The target was the STAS/SEC14 domain-containing protein from Hymenobacter.

Target sequence: MAAAYFLHNADLLILENQAGKVVYHSAGYVRLDWYSTPASDAEVQRLYEAASEALLQYGVTGILTDHRDMRPLSADLQHWLVSTWTQQAVQDCGYQRAAVVQSFNVFSRLAAAQVVMQLGRLPLTVKYFDNEAEAESWLLEE

Starting minibinder sequence: MSEAEREARETIKKNIKDLRRQFGGRLTKKEFKEYFEKEVDDYGFNPLMRRLALEELEEFAEKWN

Structure prediction before any mutation:
């Protein structure tokens, strides 16, 4: 789209709503940045869908997801992530690596871990980082 | 126990220690357990994660000092 052309060698904003934003990073990965603002399940789902579509569109395999301000996901969203979205992102969009910048909230970290634990045998590698720089470095390896 | 459960328990152990450190010694064992249990319930973890978290909390509490 026209808006992207003035961000030469910079991040390309794909979607922003109350829950956060999806950005294509010019180094070759997708960012999923979460806000602390209350948002509907539909808004959260739209961000995940935009992220996986971006993986396919730009031919990249990694998502950097910034959980530092992320609100707890509803039980319905967690189920959808485990049973539907992650399976499709891996199978149809080339999703291979999730770099999670960890929340400062202990219980948010545990909530994320329980989703990851339920994913099972997918060829998806999830790693946790304390900062963006390390997360990016890992996604750019190989 | 499964490899996934082992990894989950290690993650929980680390985060219980981090949480206690965040309080800087300001809570008694009883107050800490009650706080942790309340937060686990409020976050609505699935049954497996809830069971593991509470089991690890009990082990942590046995080693409090």
């Amino acid at each position: 789209m026209a808006a992207a052309y003035f961000l030469h060698n910079a991040d390309l904003l794909i979607l922003e709503n109350q829950a956060g934003k999806v950005v294509y990073h010019s180094a070759g990965y997708v960012r999923l940045d979460w806000y602390s603002t209350p948002a509907s399940d539909a808004e959260v789902q739209r961000l995940y869908e935009a992220a996986s579509e971006a993986l396919l569109q730009y031919g990249v395999t990694g998502i950097l997801t910034d959980h530092r301000d992320m609100r707890p996901l509803s039980a319905d969203l967690q189920h959808w992530l485990v049973s539907t979205w992650t399976q499709q992102a891996v199978q149809d969009c080339g999703y291979q690596r999730a770099a999670v910048v960890q929340s400062f909230n202990v219980f948010s970290r545990l909530a994320a871990a329980q989703v990851v634990m339920q994913l099972g045998r997918l060829p998806l590698t999830v790693k946790y980082f304390d900062n963006e720089a390390e997360a990016e470095s890992w996604l750019l390896e190989e | 126990m499964s490899e996934a459960e082992r990894e989950a328990r290690e993650t929980i152990k680390k985060n219980i220690k981090d949480l206690r450190r965040q309080f800087g010694g300001r809570l008694t064992k009883k107050e800490f357990k009650e706080y942790f249990e309340k937060e686990v319930d409020d976050y609505g973890f699935n049954p497996l994660m809830r069971r593991l978290a509470l089991e690890e909390l009990e082990e942590f509490a046995e080693k409090w000092n």

All structures were generated by computer, and all effects on binding were predicted from them rather than measured.

The first candidate carried p.Phe45Met, with no appreciable effect on affinity expected. In a binder loop, Phe45 had rested against Phe107, Leu110, Ala111 and Gln114 of a target helix. Methionine kept all but Gln114, suggesting that a flexible hydrophobic chain could stand in for the ring. The starting design remained the running best.

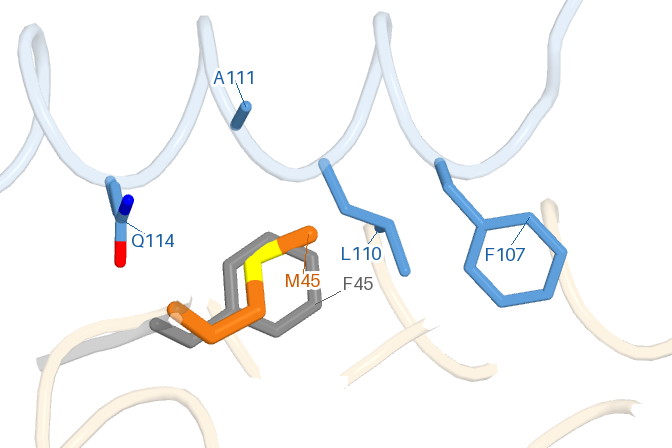
The site of p.Phe45Met, with the old side chain in gray, the new one in orange, and target Phe107, Leu110, Ala111 and Gln114 in blue. Dashes in these pictures mark polar contacts in a single prediction; the text goes by what most predictions agree on, which may be fewer bonds.

The p.Thr11Lys variant was predicted to bind more tightly than the running best. Thr11, in the binder's first helix, had only grazed target Leu110 and Ala113. Lysine lay against target Arg109, Ala113 and Tyr128 and hydrogen-bonded to Gln102. Its longer reach probably outweighed a hydrogen bond lost between binder Tyr43 and target Ser108. The mutation was carried forward.

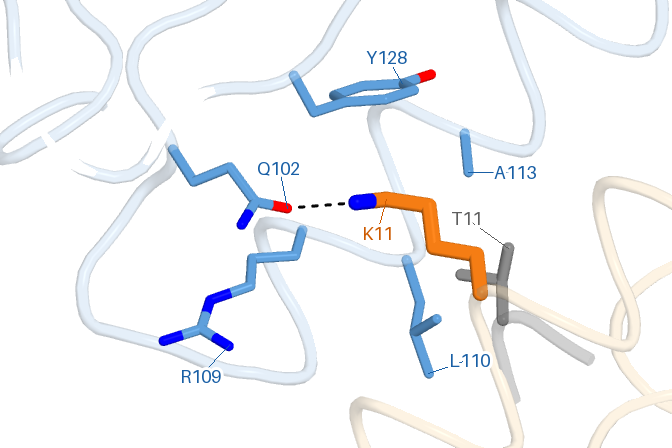
The site of p.Thr11Lys, with target Gln102, Arg109, Leu110, Ala113 and Tyr128.

For p.Met49Phe, the computed consequence for complex formation was a gain. In the binder's third helix, phenylalanine preserved methionine's contacts with target Leu110, Ala113 and Gln114 and added Met117, apparently covering this largely nonpolar patch more fully. Binder Ala4 also met target Met117, binder Phe36 reached target Leu110, and binder Tyr43 regained its bond to target Ser108. This candidate became the running best.

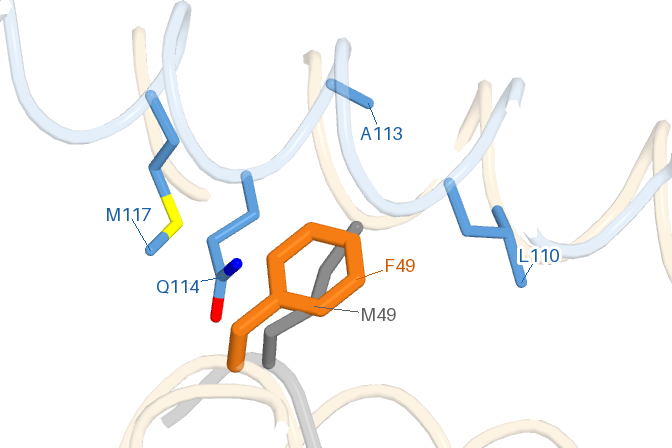
The site of p.Met49Phe, with target Leu110, Ala113, Gln114 and Met117.

With p.Phe36Leu and p.Asn46Asp together, predicted affinity fell sharply. Phe36, in the binder's second helix, had touched target Phe107 and Leu110, while binder loop residue Asn46 had hydrogen-bonded to target Gln114. The variant could not be placed reliably on the target, and the effects of a smaller hydrophobe and a new charge could not be separated. Neither was kept.

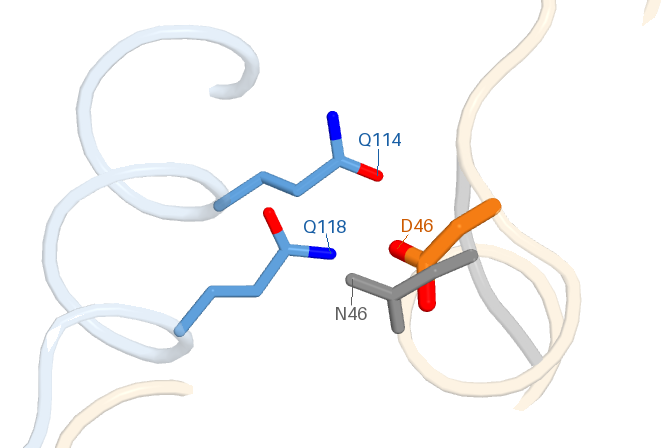
The site of p.Asn46Asp, with target Gln114 and Gln118.

Combining p.Tyr35Ile with p.Phe49Asn greatly weakened modelled binding. The pair removed the second-helix ring that leaned on target Phe107 and the ring spanning target Leu110 to Met117. No dependable complex emerged, and either loss might have been responsible. Both mutations were dropped.

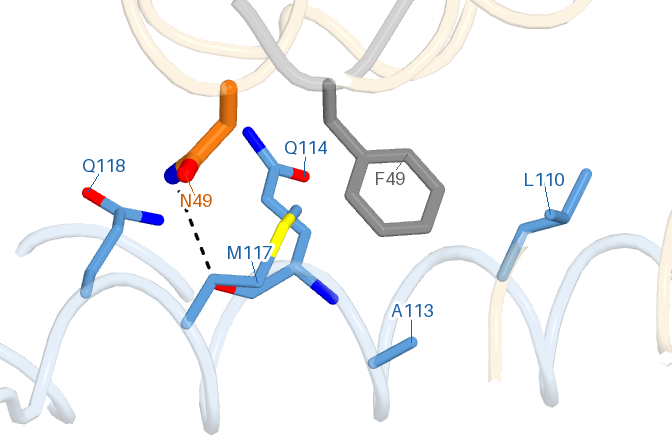
The site of p.Phe49Asn, with target Leu110, Ala113, Gln114, Met117 and Gln118.

What happened to predicted binding with p.Phe49Ser was that it went far down. The binder's placement was again uncertain, but this time position 49 had changed alone. A small polar serine presumably could not cover target Leu110 and Ala113 as methionine and phenylalanine had, and Phe49 stayed.

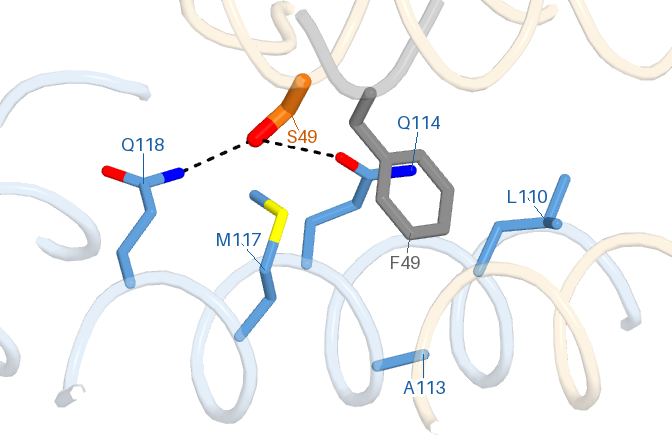
The site of p.Phe49Ser, with target Leu110, Ala113, Gln114, Met117 and Gln118.

The expected effect of p.Asn15Trp on affinity was severely detrimental. Asn15, in the binder's first helix, had nestled among target Val106, Arg109 and Leu110, hydrogen-bonding to Arg109. Tryptophan may have been too bulky and unable to reproduce that bond, although no trustworthy arrangement was found to show this. Asn15 was retained.

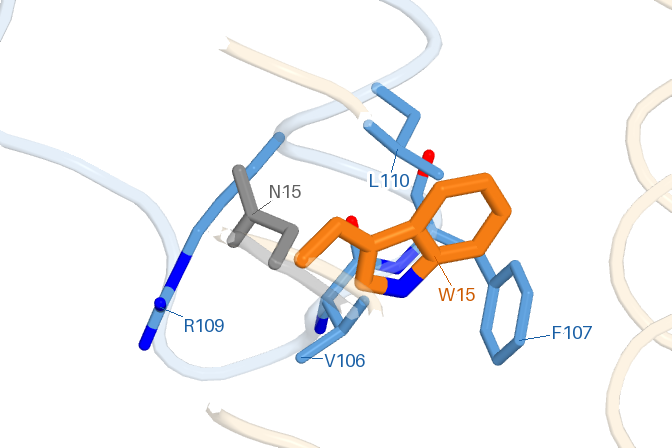
The p.Asn15Trp variant laid onto the earlier design's pose, with target Val106, Phe107, Arg109 and Leu110.

The candidate bearing p.Ala4Phe and p.Tyr43Trp was predicted to bind about as tightly as the running best. In the binder's first helix, Phe4 kept alanine's contact with target Met117 and added Gln118. In the second, Trp43 touched target Arg71, Pro72, Phe107 and Ser108 but lacked tyrosine's hydrogen bonds to Asn105 and Ser108. Binder Gly44 gained a backbone hydrogen bond to target Gln78, while binder Lys11 let go of target Gln102 and Tyr128. Gains and losses seemed to cancel, and neither mutation was adopted.

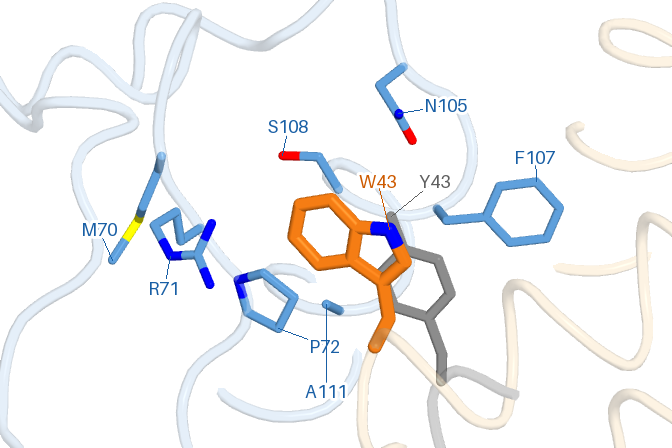
The site of p.Tyr43Trp, with target residues including Arg71, Pro72, Asn105, Phe107 and Ser108.

For p.Glu39Asp, the modelled consequence for complex formation was a large loss. Glu39, in the binder's second helix, had lain against target Phe107. Aspartate has the same charge but one less methylene, so glutamate's nonpolar stem may have been what counted. The variant's position was too uncertain to confirm that, and Glu39 remained.

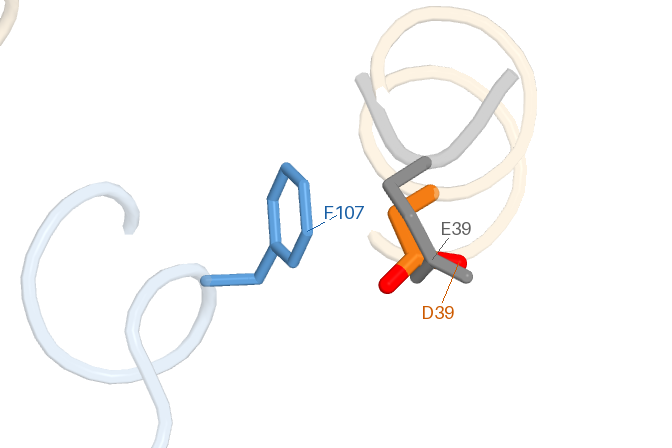
The site of p.Glu39Asp, with target Phe107.

With p.Phe36Arg, computed affinity fell steeply. No convincing complex formed, plausibly because a charged group had replaced the ring beside target Phe107 and Leu110, neither of which could compensate it for leaving water. The running best kept Phe36.

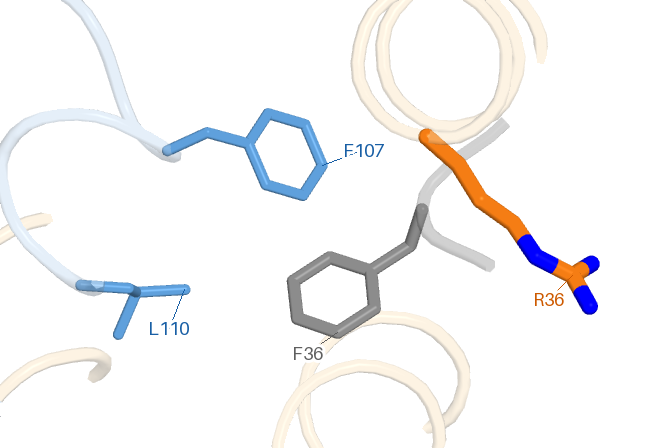
The site of p.Phe36Arg, with target Phe107 and Leu110.

The mutation p.Tyr43Asp had essentially no effect on predicted binding. Aspartate only skimmed target Phe107 and gave up tyrosine's hydrogen bonds to target Asn105 and Ser108. Those bonds apparently contributed little, as often happens when water can substitute for a partner. The running best was unchanged.

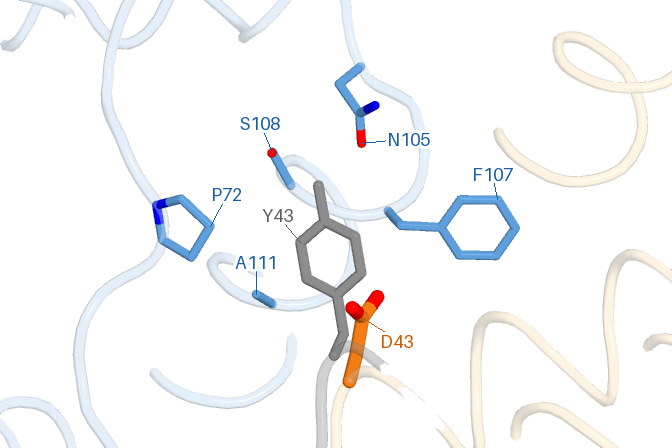
The site of p.Tyr43Asp, with target Pro72, Asn105, Phe107, Ser108 and Ala111.

Under p.Tyr35Lys, expected binding went down a long way. Tyrosine had pressed against target Phe107, whereas lysine found no lasting partner on the target, suggesting that the contact between the rings mattered. The mutation was discarded.

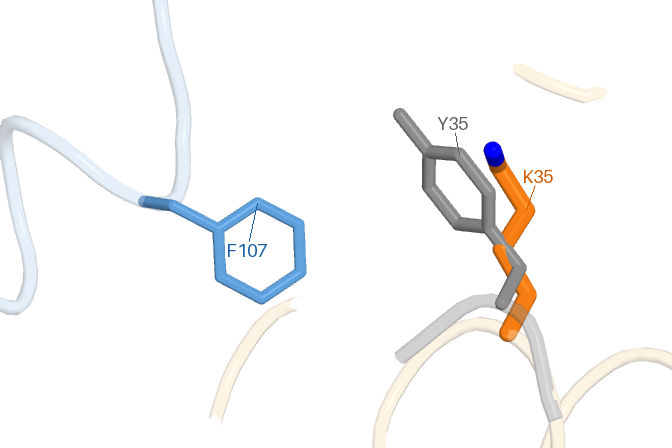
The site of p.Tyr35Lys, with target Phe107.

The predicted effect of p.Tyr35Arg on affinity was strongly detrimental. Although arginine can stack on aromatic rings, it made no consistent contact with target Phe107 or its neighbors. As with lysine, a flexible cation seemed a poor replacement for the ring, and Tyr35 stayed.

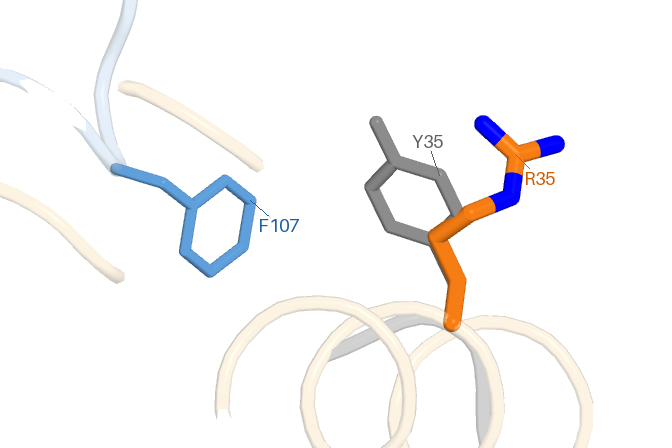
The site of p.Tyr35Arg, with target Phe107.

The p.Phe45Ile variant was computed to bind far less tightly than the running best. Isoleucine held on to target Ala111 and Gln114 but lost Leu110, and neighboring binder Asn46 no longer fitted closely against target Gln114. Since methionine had been tolerated and had reached Leu110, isoleucine's shorter, branched shape was a likely cause. It was not kept.

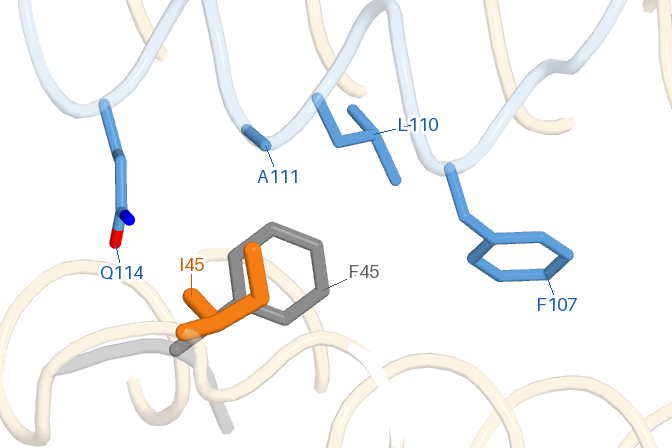
The site of p.Phe45Ile, with target Phe107, Leu110, Ala111 and Gln114.

For p.Leu52Arg, the predicted consequence for complex formation was a heavy loss. Leu52, in the binder's third helix, had merely brushed target Met117, and arginine made no stable contact. Binder Ala4 lost target Met117, and binder Lys14 came near the like-charged target Arg109. These small shifts did not fully explain so large a drop. Leu52 was retained.

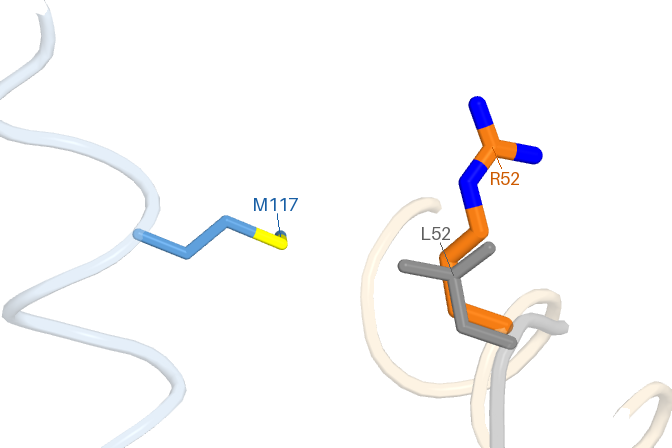
The site of p.Leu52Arg, with target Met117.

With p.Ile12Val, modelled affinity fell. In the binder's first helix, valine actually settled against target Leu110, which isoleucine had hardly reached, so the contacts did not account for the result. Ile12 stayed.

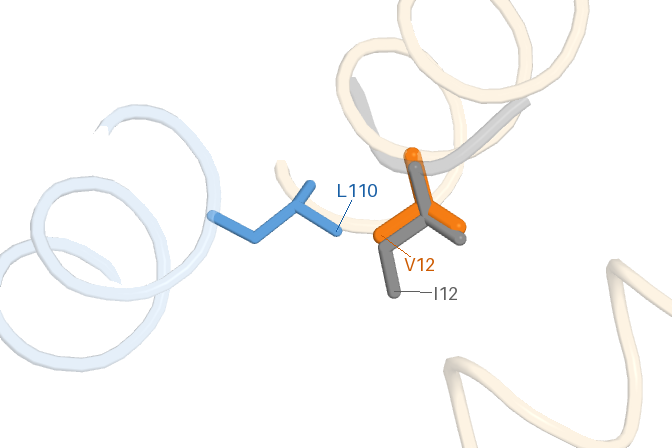
The site of p.Ile12Val, with target Leu110.

Together, p.Lys11Tyr and p.Phe45Met improved predicted binding. Tyr11 preserved lysine's hydrogen bond to target Gln102 and its contacts with Ala113 and Tyr128, and also lay against Arg109, where a neutral ring might suit better than a positive charge. Met45 kept target Leu110 and Gln114 and exchanged Ala111 for Phe107. Elsewhere, binder Leu52 closed on target Met117, while binder Asn15 lost target Val106 and binder Tyr43 its bond to target Ser108. Methionine alone had been neutral, but in a different background, so neither mutation could take sole credit. Both were carried forward.

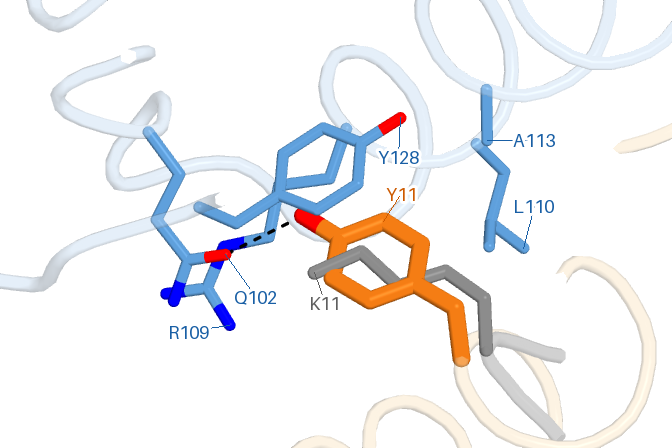
The site of p.Lys11Tyr, with target Gln102, Arg109, Leu110, Ala113 and Tyr128.

That candidate was the best overall. It differed from the starting design by p.Thr11Tyr, p.Phe45Met and p.Met49Phe, and was predicted to bind far better, through a confidently modelled interface.

Final sequence: MSEAEREAREYIKKNIKDLRRQFGGRLTKKEFKEYFEKEVDDYGMNPLFRRLALEELEEFAEKWN

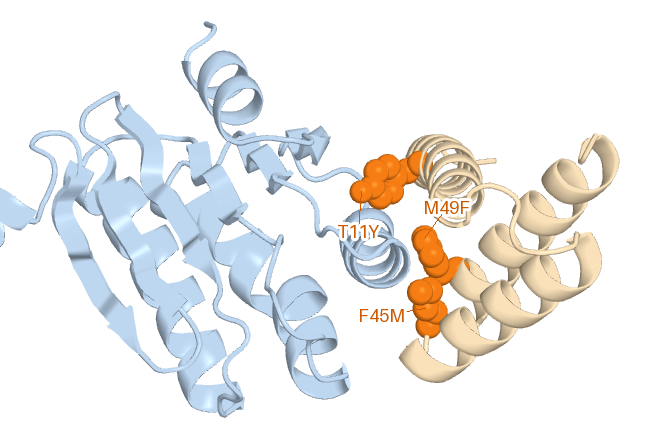
The whole final complex, with the target in pale blue, the binder in pale orange and the side chains that differ from the start as orange spheres.

The predictions favored a binder that covered the target helix from Val106 to Met117 with nonpolar surface. Around target Phe107, that meant aromatic rings at binder positions 35 and 36 and the full length of Glu39. Near target Leu110 and Gln114, it meant methionine or phenylalanine at binder position 45 and a large hydrophobe, preferably phenylalanine, at 49. Binder position 11 did best with a long side chain able to hydrogen-bond to target Gln102. The favored design also retained binder Asn15 and a salt bridge from binder Asp18 at target Arg109, and binder Asn46 at target Gln114, whereas binder position 43 tolerated change. In the binder, the predictions disfavored positive charge at 35, 36 or 52, a small polar residue at 49, tryptophan at 15, isoleucine at 45, and shortening at 12 or 39.